Interviewer: The target is an SCP-2 sterol transfer family protein from Micromonospora: MADPIAEFFTALTLRHDTAVRKITGTIRCDLVADGRIEYWFVDIKDGDMDVSREKRDADCLIRADKTLFRRFVTGEGNAMVAWLGYRIYIAGRTDLFRAFERLFPGPVGARDPRNLAGGPGSLAR

The starting design is a 79-residue minibinder: MKRIERFGDIIIYRDDDEDITIIISGDDDLFDDDDDDDDDDYSLQVVTLRGDEILDQYYIRGISKKEFEKIYNAIIKLL

The two are predicted to dock like this:
């Protein structure tokens, strides 16, 4: 019943996220499914985000299979890994993609990297 | 068969013999000037892959530059 992609984008309009507080720019997500493209347009101004379904040119284009993008918004995938593995297409301002990636929920089961640095034995000697 | 590559601000460690890839991504001061209003804006992501499969993930955000550098340097030493 719930559409997690629509929930993700709708929730963006309701929050002021410190991850993008110094970011101004536009992102268009082209989500490909069954030979069709679904458009999501995100306008970011100093942490304030407006979302629409307009097909407008943006500073950053993100194009991905809809099924793959769903995994990003549910924390079951990793957008950076997909980008480096050529599973998604990024054009324009890639710094906006990196900022946008921070808006996805943290990966399911992700651990605190301070355990690598401060854990017993790993850095003590 | 071990090597380190850079892709922008991303460091990729590859061990061809074990089919292991470790990706280290730090999000520091891309838009920052040397101003002290960004004390806790740093983030770090570490992902371990075997082939195309994610085996392990580390993620943290909202840490200071000093804490970021401490963690980052510790991770590099483990490679």

Where do they meet?

Designer: The binder's sheet covers a hydrophobic helical patch formed by target Met80, Val81, Trp83 and Leu84. Its fifth strand follows a target loop, pairing with the backbone of Arg111, while its helix meets target Pro113, Arg114 and Leu116. Binder aspartates also pair with target Arg21, Arg98, Arg102 and Arg111. These structures and all the binding effects that follow, however plausible, are computed rather than measured.

Interviewer: Call the best design so far the parent. What does G62D, in the binder's fifth strand, do?

Designer: It is predicted to be helpful. Glycine has no steady target contact, whereas aspartate hydrogen-bonds to target Thr18, and neighbouring binder Arg61 now does too. Those bonds may explain the gain. This variant becomes the parent.

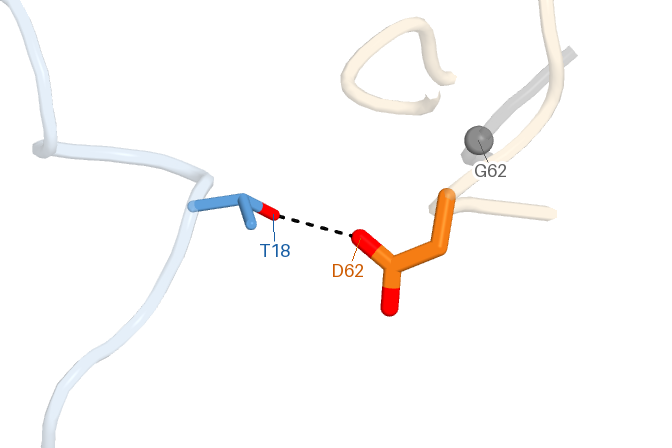
G62D beside target Thr18, with the old residue in gray, the new in orange and the target in blue. These views use one predicted model apiece and draw its polar contacts as dashes; only those that persist from model to model count as bonds in the text.

Interviewer: And G26V+Q45E+I71L, in a loop, the fourth strand and the helix?

Designer: Predicted binding is weaker. Binder Gln45 hydrogen-bonds to target Asn78 and Glu101; glutamate keeps the first bond but puts a negative charge near Glu101. Val26 loses glycine's faint touch on target Arg98, while Leu71 retains isoleucine's contacts with target Pro113 and Arg114. Repulsion is a plausible cause, though this variant doesn't isolate it.

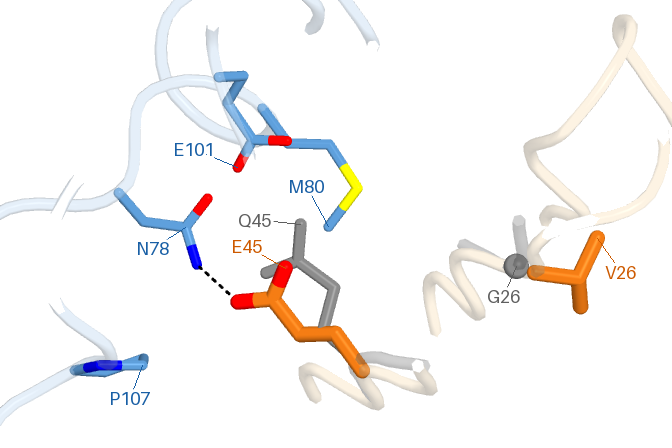
Q45E and G26V, with target Asn78, Met80 and Glu101.

Interviewer: What about Q45E alone?

Designer: It too is expected to hurt. The bond to target Asn78 again survives, and the one to Glu101 goes. Glutamine's amide can donate a hydrogen bond to a carboxylate, whereas the similarly shaped glutamate probably repels it. Gln45 stays.

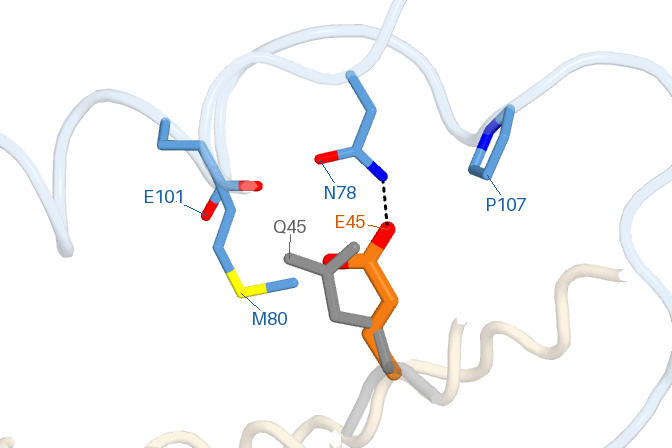
Q45E among target Asn78, Met80, Glu101 and Pro107.

Interviewer: How does Y58Q fare in the fifth strand?

Designer: Predicted affinity decreases. Tyrosine hydrogen-bonds to target Arg111 and lies against it, Asp112, Pro113 and Leu116. Glutamine only rests against Arg111 and Pro113, and binder Ile75 loses target Leu116 too. A broad ring seems to fit this loop better than a slim amide.

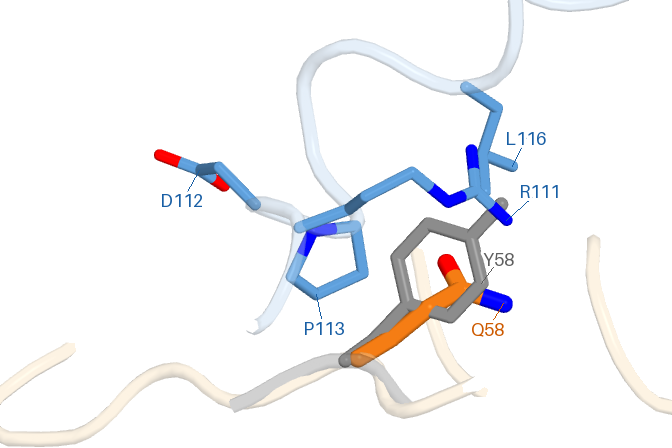
Y58Q against target Arg111, Asp112, Pro113 and Leu116.

Interviewer: What of S25G+S43T, in the third and fourth strands?

Designer: The pair is expected to help, and it joins G62D in the parent. Position 25 trades a hydrogen bond to target Arg98 for a slight touch on Met80. Threonine, with its extra methyl group, nestles against target Arg102, which serine only grazes. Binder Ile10 and Ile12 also gain contact with target Trp83 and Leu84, respectively. The sheet may sit more snugly, but neither swap can take sole credit.

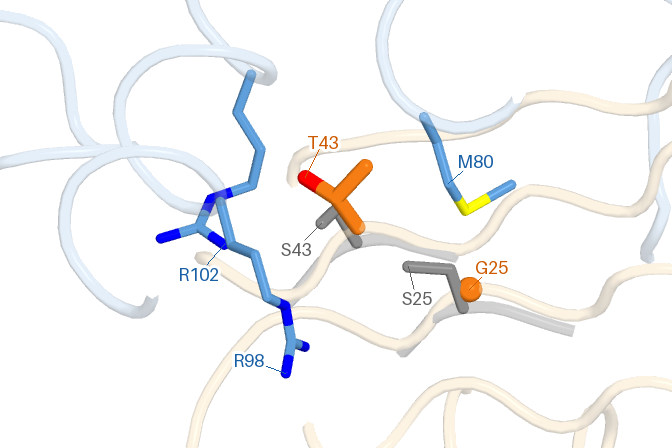
S25G+S43T with target Met80, Arg98 and Arg102.

Interviewer: And D41Q, in the binder's acidic loop?

Designer: Predicted affinity is about the same, so the parent stands. A salt bridge to target Arg21 gives way to glancing contact with Thr18 and Arg21, and binder Asp39 loses its bridge to target Lys22. Such ion pairs may add little when water competes for them.

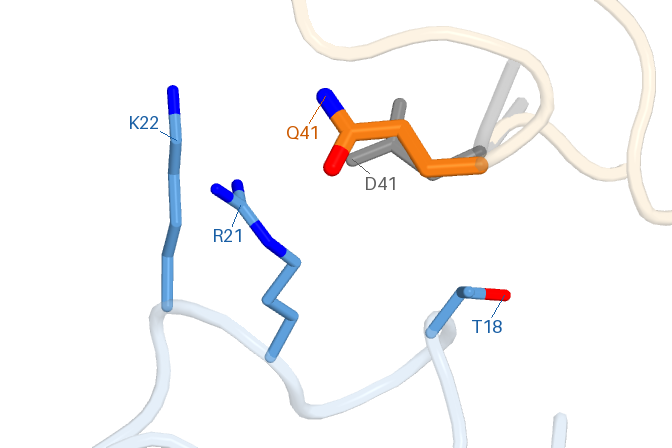
D41Q near target Thr18, Arg21 and Lys22.

Interviewer: What happens with I54Y+Y59L+R61Q, all in the fifth strand?

Designer: That is predicted to be very harmful. In the parent, Ile54 grazes target Asn78, and Tyr59 covers target Gly106 and Pro107 while pairing with Arg111's backbone. Binder Arg61, though near target Arg15, bridges to Asp17 and hydrogen-bonds to Thr18 and the backbone of Arg102. Losing the ring or the charge could matter, but the variant cannot be placed reliably, so its contacts are unknown.

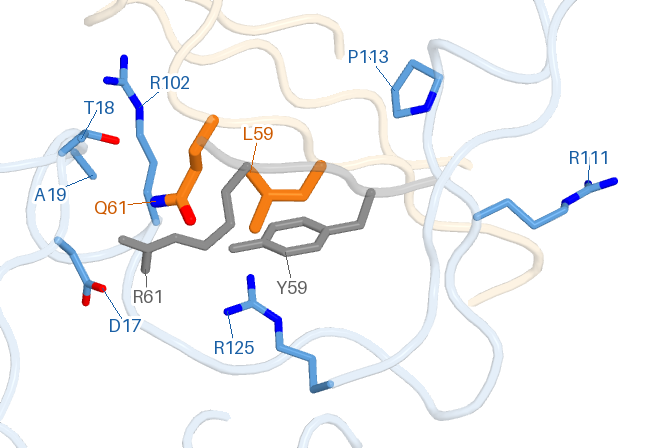
Y59L and R61Q, with target Asp17, Thr18, Arg102 and Arg111.

Interviewer: And Y13F, in the second strand?

Designer: It is predicted to be harmless, and isn't kept. Neither ring holds a steady target contact, so the hydroxyl appears dispensable.

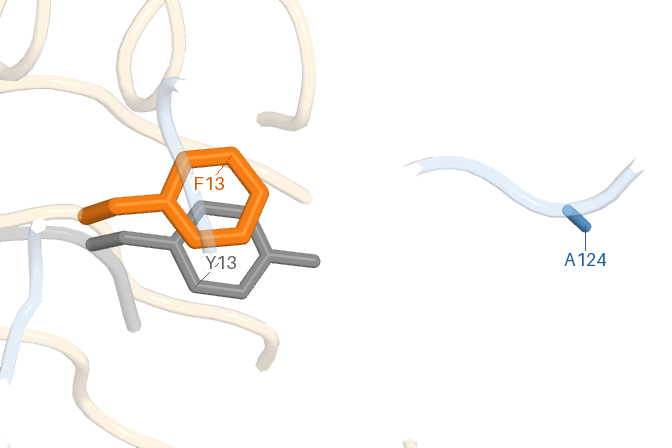
Y13F with target Ala124.

Interviewer: How about Y59D+I60N+I71D, across the fifth strand and helix?

Designer: Predicted binding is far weaker. Asp59 still meets target Pro107 but loses Gly106 and the backbone bond to Arg111. Both isoleucines lie against target Pro113 and Arg114, whereas Asn60 has no steady contact and Asp71 only brushes Arg114. The binder shifts as well. Small polar groups probably suit proline's ring and arginine's carbon chain poorly.

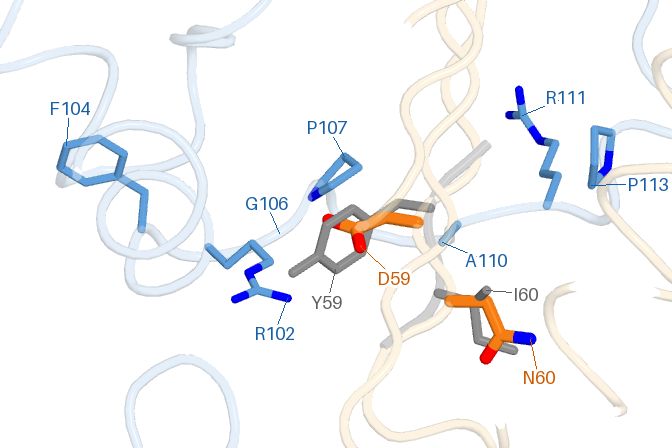
Y59D and I60N, with target Gly106, Pro107, Arg111 and Pro113.

Interviewer: And R61L+E67A+A74I, in that same strand and helix?

Designer: Predicted affinity decreases sharply. Leucine cannot reproduce Arg61's polar bonds, alanine cannot form Glu67's salt bridge to target Arg114, and isoleucine adds bulk where Ala74 meets target Ala117. No trustworthy arrangement emerges, so the cause is uncertain, although both variants that replace Arg61 end this way.

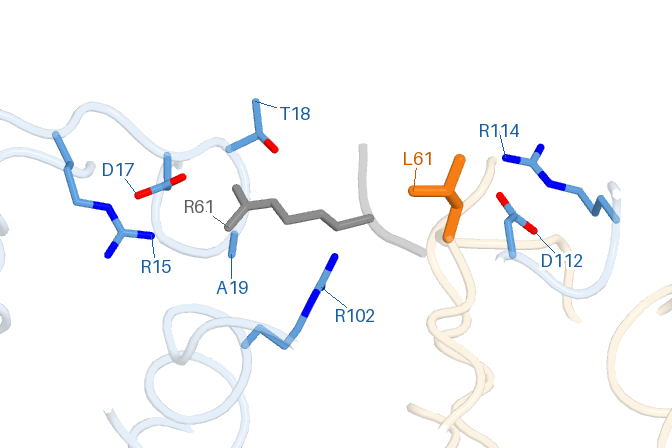
R61L with target Arg15, Asp17, Thr18 and Arg102.

Interviewer: What does D36S do in the acidic loop?

Designer: Predicted binding is essentially unchanged. Neither residue steadily engages the target, and the parent keeps its aspartate.

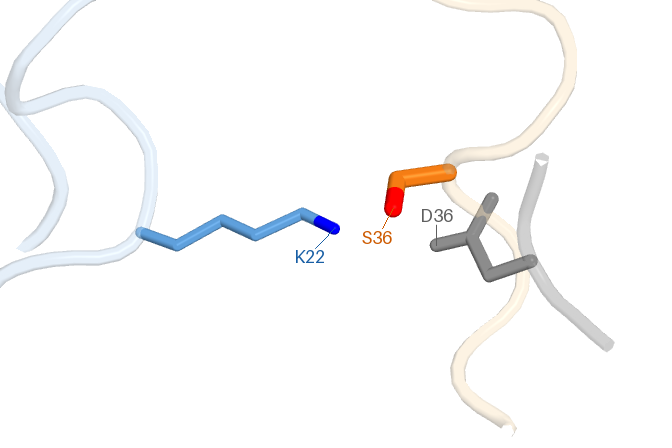
D36S with target Lys22.

Interviewer: And D19N+D62N+K70E, in the third strand, fifth strand and helix?

Designer: Together they are expected to hurt badly. Position 19 has no steady contact either way, Asn62 drops the bond to target Thr18, and Glu70 loses lysine's contact with target Ala117. Farther off, binder Phe7 and Ile12 lose target Leu84, and Ile10 loses target Trp83. That loosening may matter, but no single swap can be blamed.

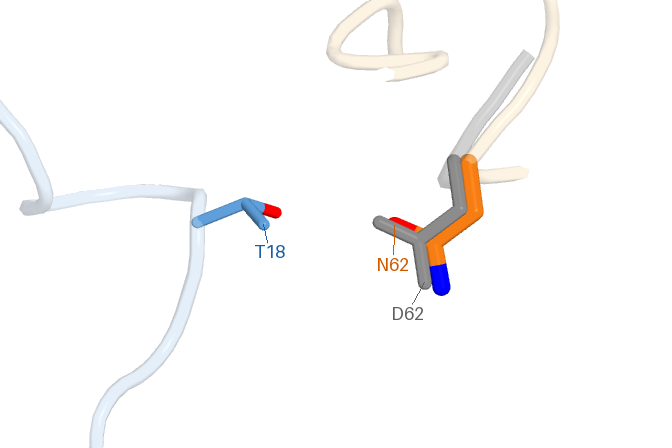
D62N beside target Thr18.

Interviewer: What about G26V+D27P+I71L, two loop swaps and one in the helix?

Designer: This variant is predicted to be harmful. Proline gives up Asp27's packing and salt bridge with target Arg102, Val26 again loses its brush with target Arg98, and Leu71 keeps its partners. Binder Phe7 and Ile12 also leave target Leu84. Valine and proline may restrict the loop unfavourably, though neither is tested alone.

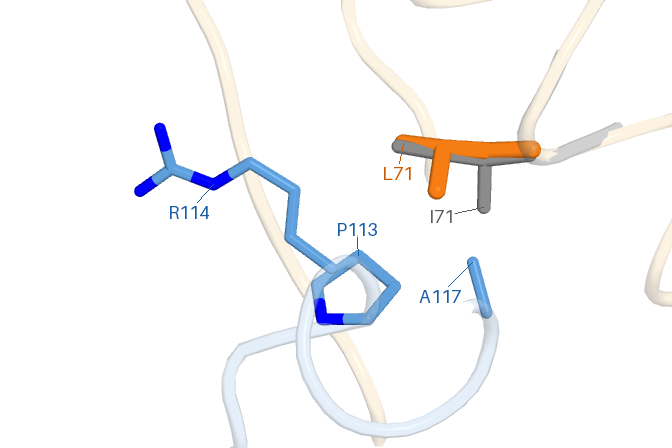
I71L with target Pro113, Arg114 and Ala117.

Interviewer: And D62G, which restores the starting residue?

Designer: Predicted affinity hardly moves, and Asp62 stays. Binder positions 61 and 62 both lose their bonds to target Thr18, but Arg61 also escapes the like charge of target Arg15, which may compensate. The aspartate's earlier benefit seems to depend on the surrounding design.

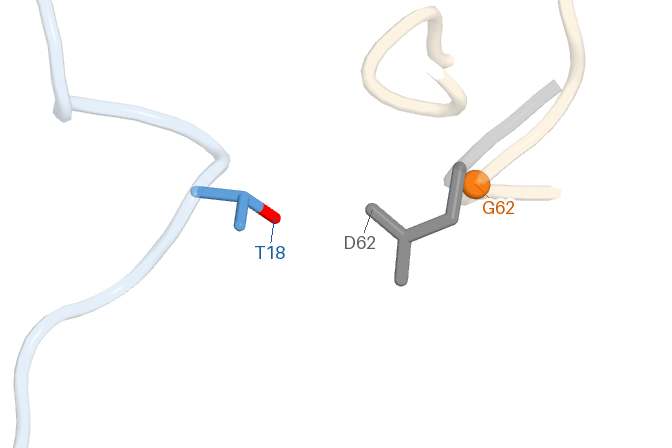
D62G beside target Thr18.

Interviewer: How does E67L fare in the helix?

Designer: It is predicted to be harmless, and the parent is unchanged. Leucine loses the salt bridge to target Arg114 but still leans on that residue and reaches target Leu123. Nonpolar contact may offset the lost charge pair.

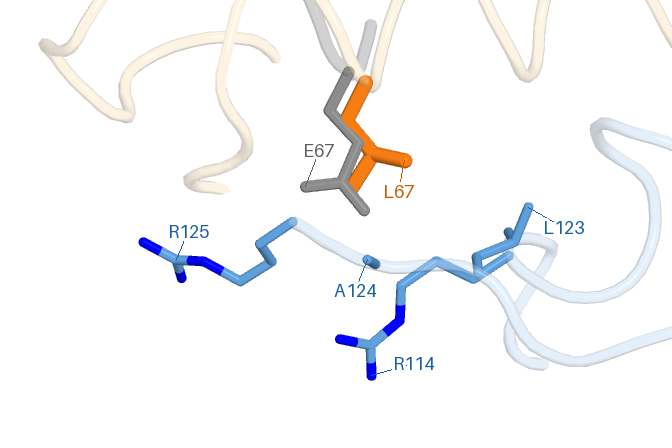
E67L with target Arg114 and Leu123.

Interviewer: And I22F+I23T, in the third strand?

Designer: Predicted binding is much weaker. Position 22 has no steady target contact before or after. Ile23 sits against target Met80 and Leu84, and the smaller, polar threonine holds neither. Binder Asp27's bridge to target Arg102 also goes. Uncovering the hydrophobic patch is a likely cause, though phenylalanine's bulk could disturb the binder itself.

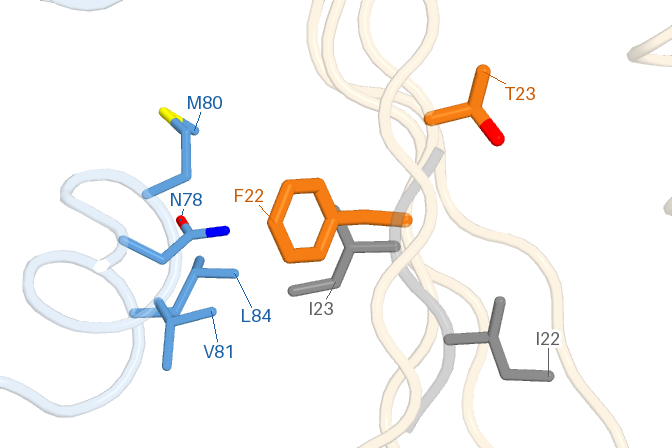
I22F+I23T near target Met80, Val81 and Leu84, with the old binder laid onto the new pose.

Interviewer: What about I12L+I22A, in the second and third strands?

Designer: These are expected to hurt greatly. Leu12 only skims target Leu84, where isoleucine makes full contact, and Ala22 gains just a faint touch there. Binder Phe7 loses target Leu84, and Ile23 loses both that residue and Met80. Changes in shape alone seem able to unseat the sheet.

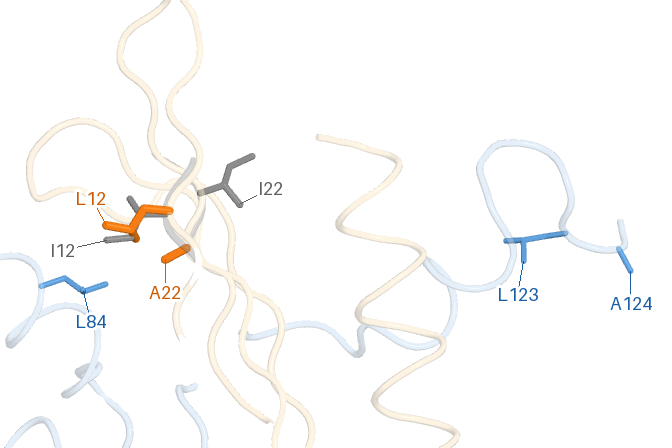
I12L+I22A with target Leu84, Leu123 and Ala124.

Interviewer: And I23L+D27N+A74K, in the third strand, the following loop and the helix?

Designer: Predicted affinity increases, making this the parent. Leu23 keeps target Met80 and Leu84 and adds Val81. Asn27 stays against target Arg102 without the salt bridge. Lys74 exchanges alanine's contact with target Ala117 for a hydrogen bond to Leu116's backbone. Some contacts go, including binder Ile12's with target Leu84. Leucine's wider coverage and lysine's reach may outweigh the losses, but their shares can't be separated.

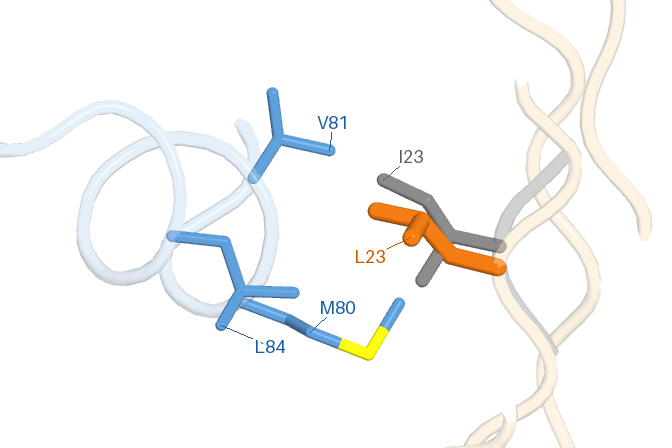
I23L with target Met80, Val81 and Leu84.

Interviewer: What of F7I+I22V+D36E, in the first strand, third strand and acidic loop?

Designer: The predicted effect is neutral, so they aren't kept. Ile7 retains target Trp83 but not Leu84, position 22's contact with target Leu123 in this parent fades, and position 36 loses a slight touch on target Lys22. Binder Leu44 and Leu49 lose contacts too. The contacts don't explain why this is tolerated.

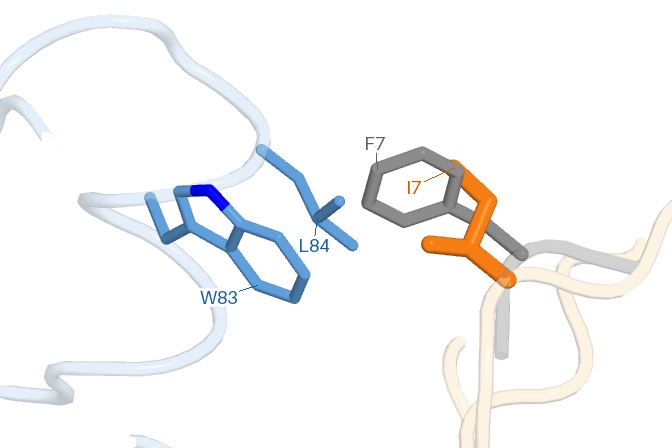
F7I with target Trp83 and Leu84.

Interviewer: Which design comes out best?

Designer: The one carrying I23L+S25G+D27N+S43T+G62D+A74K: MKRIERFGDIIIYRDDDEDITILIGGNDDLFDDDDDDDDDDYTLQVVTLRGDEILDQYYIRDISKKEFEKIYNKIIKLL

Its predicted binding is far stronger than the starting design's, and its interface is modelled with confidence.

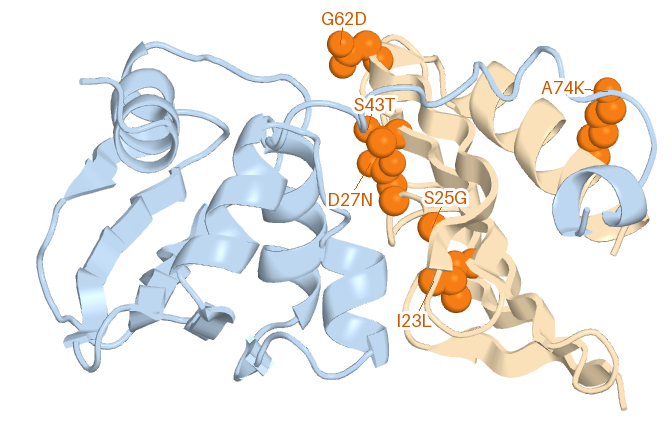
The final complex, with the target pale blue, the binder pale orange and side chains that differ from the start as orange spheres.

Interviewer: So what does this target want from a binder?

Designer: The predictions favor hydrophobic side chains over target Met80, Val81, Trp83 and Leu84, supplied by binder positions 7, 10, 23, 47 and 49. Along the target loop, they favor backbone pairing with Arg111, tyrosine at binder position 58 and, judging from combined swaps, Tyr59 and nonpolar residues at 60 and 71. Binder Gln45 suits target Glu101, and Arg61 probably anchors the binder at target Asp17. Gly25 with Thr43, and Leu23 with Asn27 and Lys74, are favored as groups.

They disfavor a negative charge at 45, small polar replacements on either nonpolar surface, and combinations that pull the sheet off target Leu84. The binder's charges at 36, 41 and 67 each appear dispensable.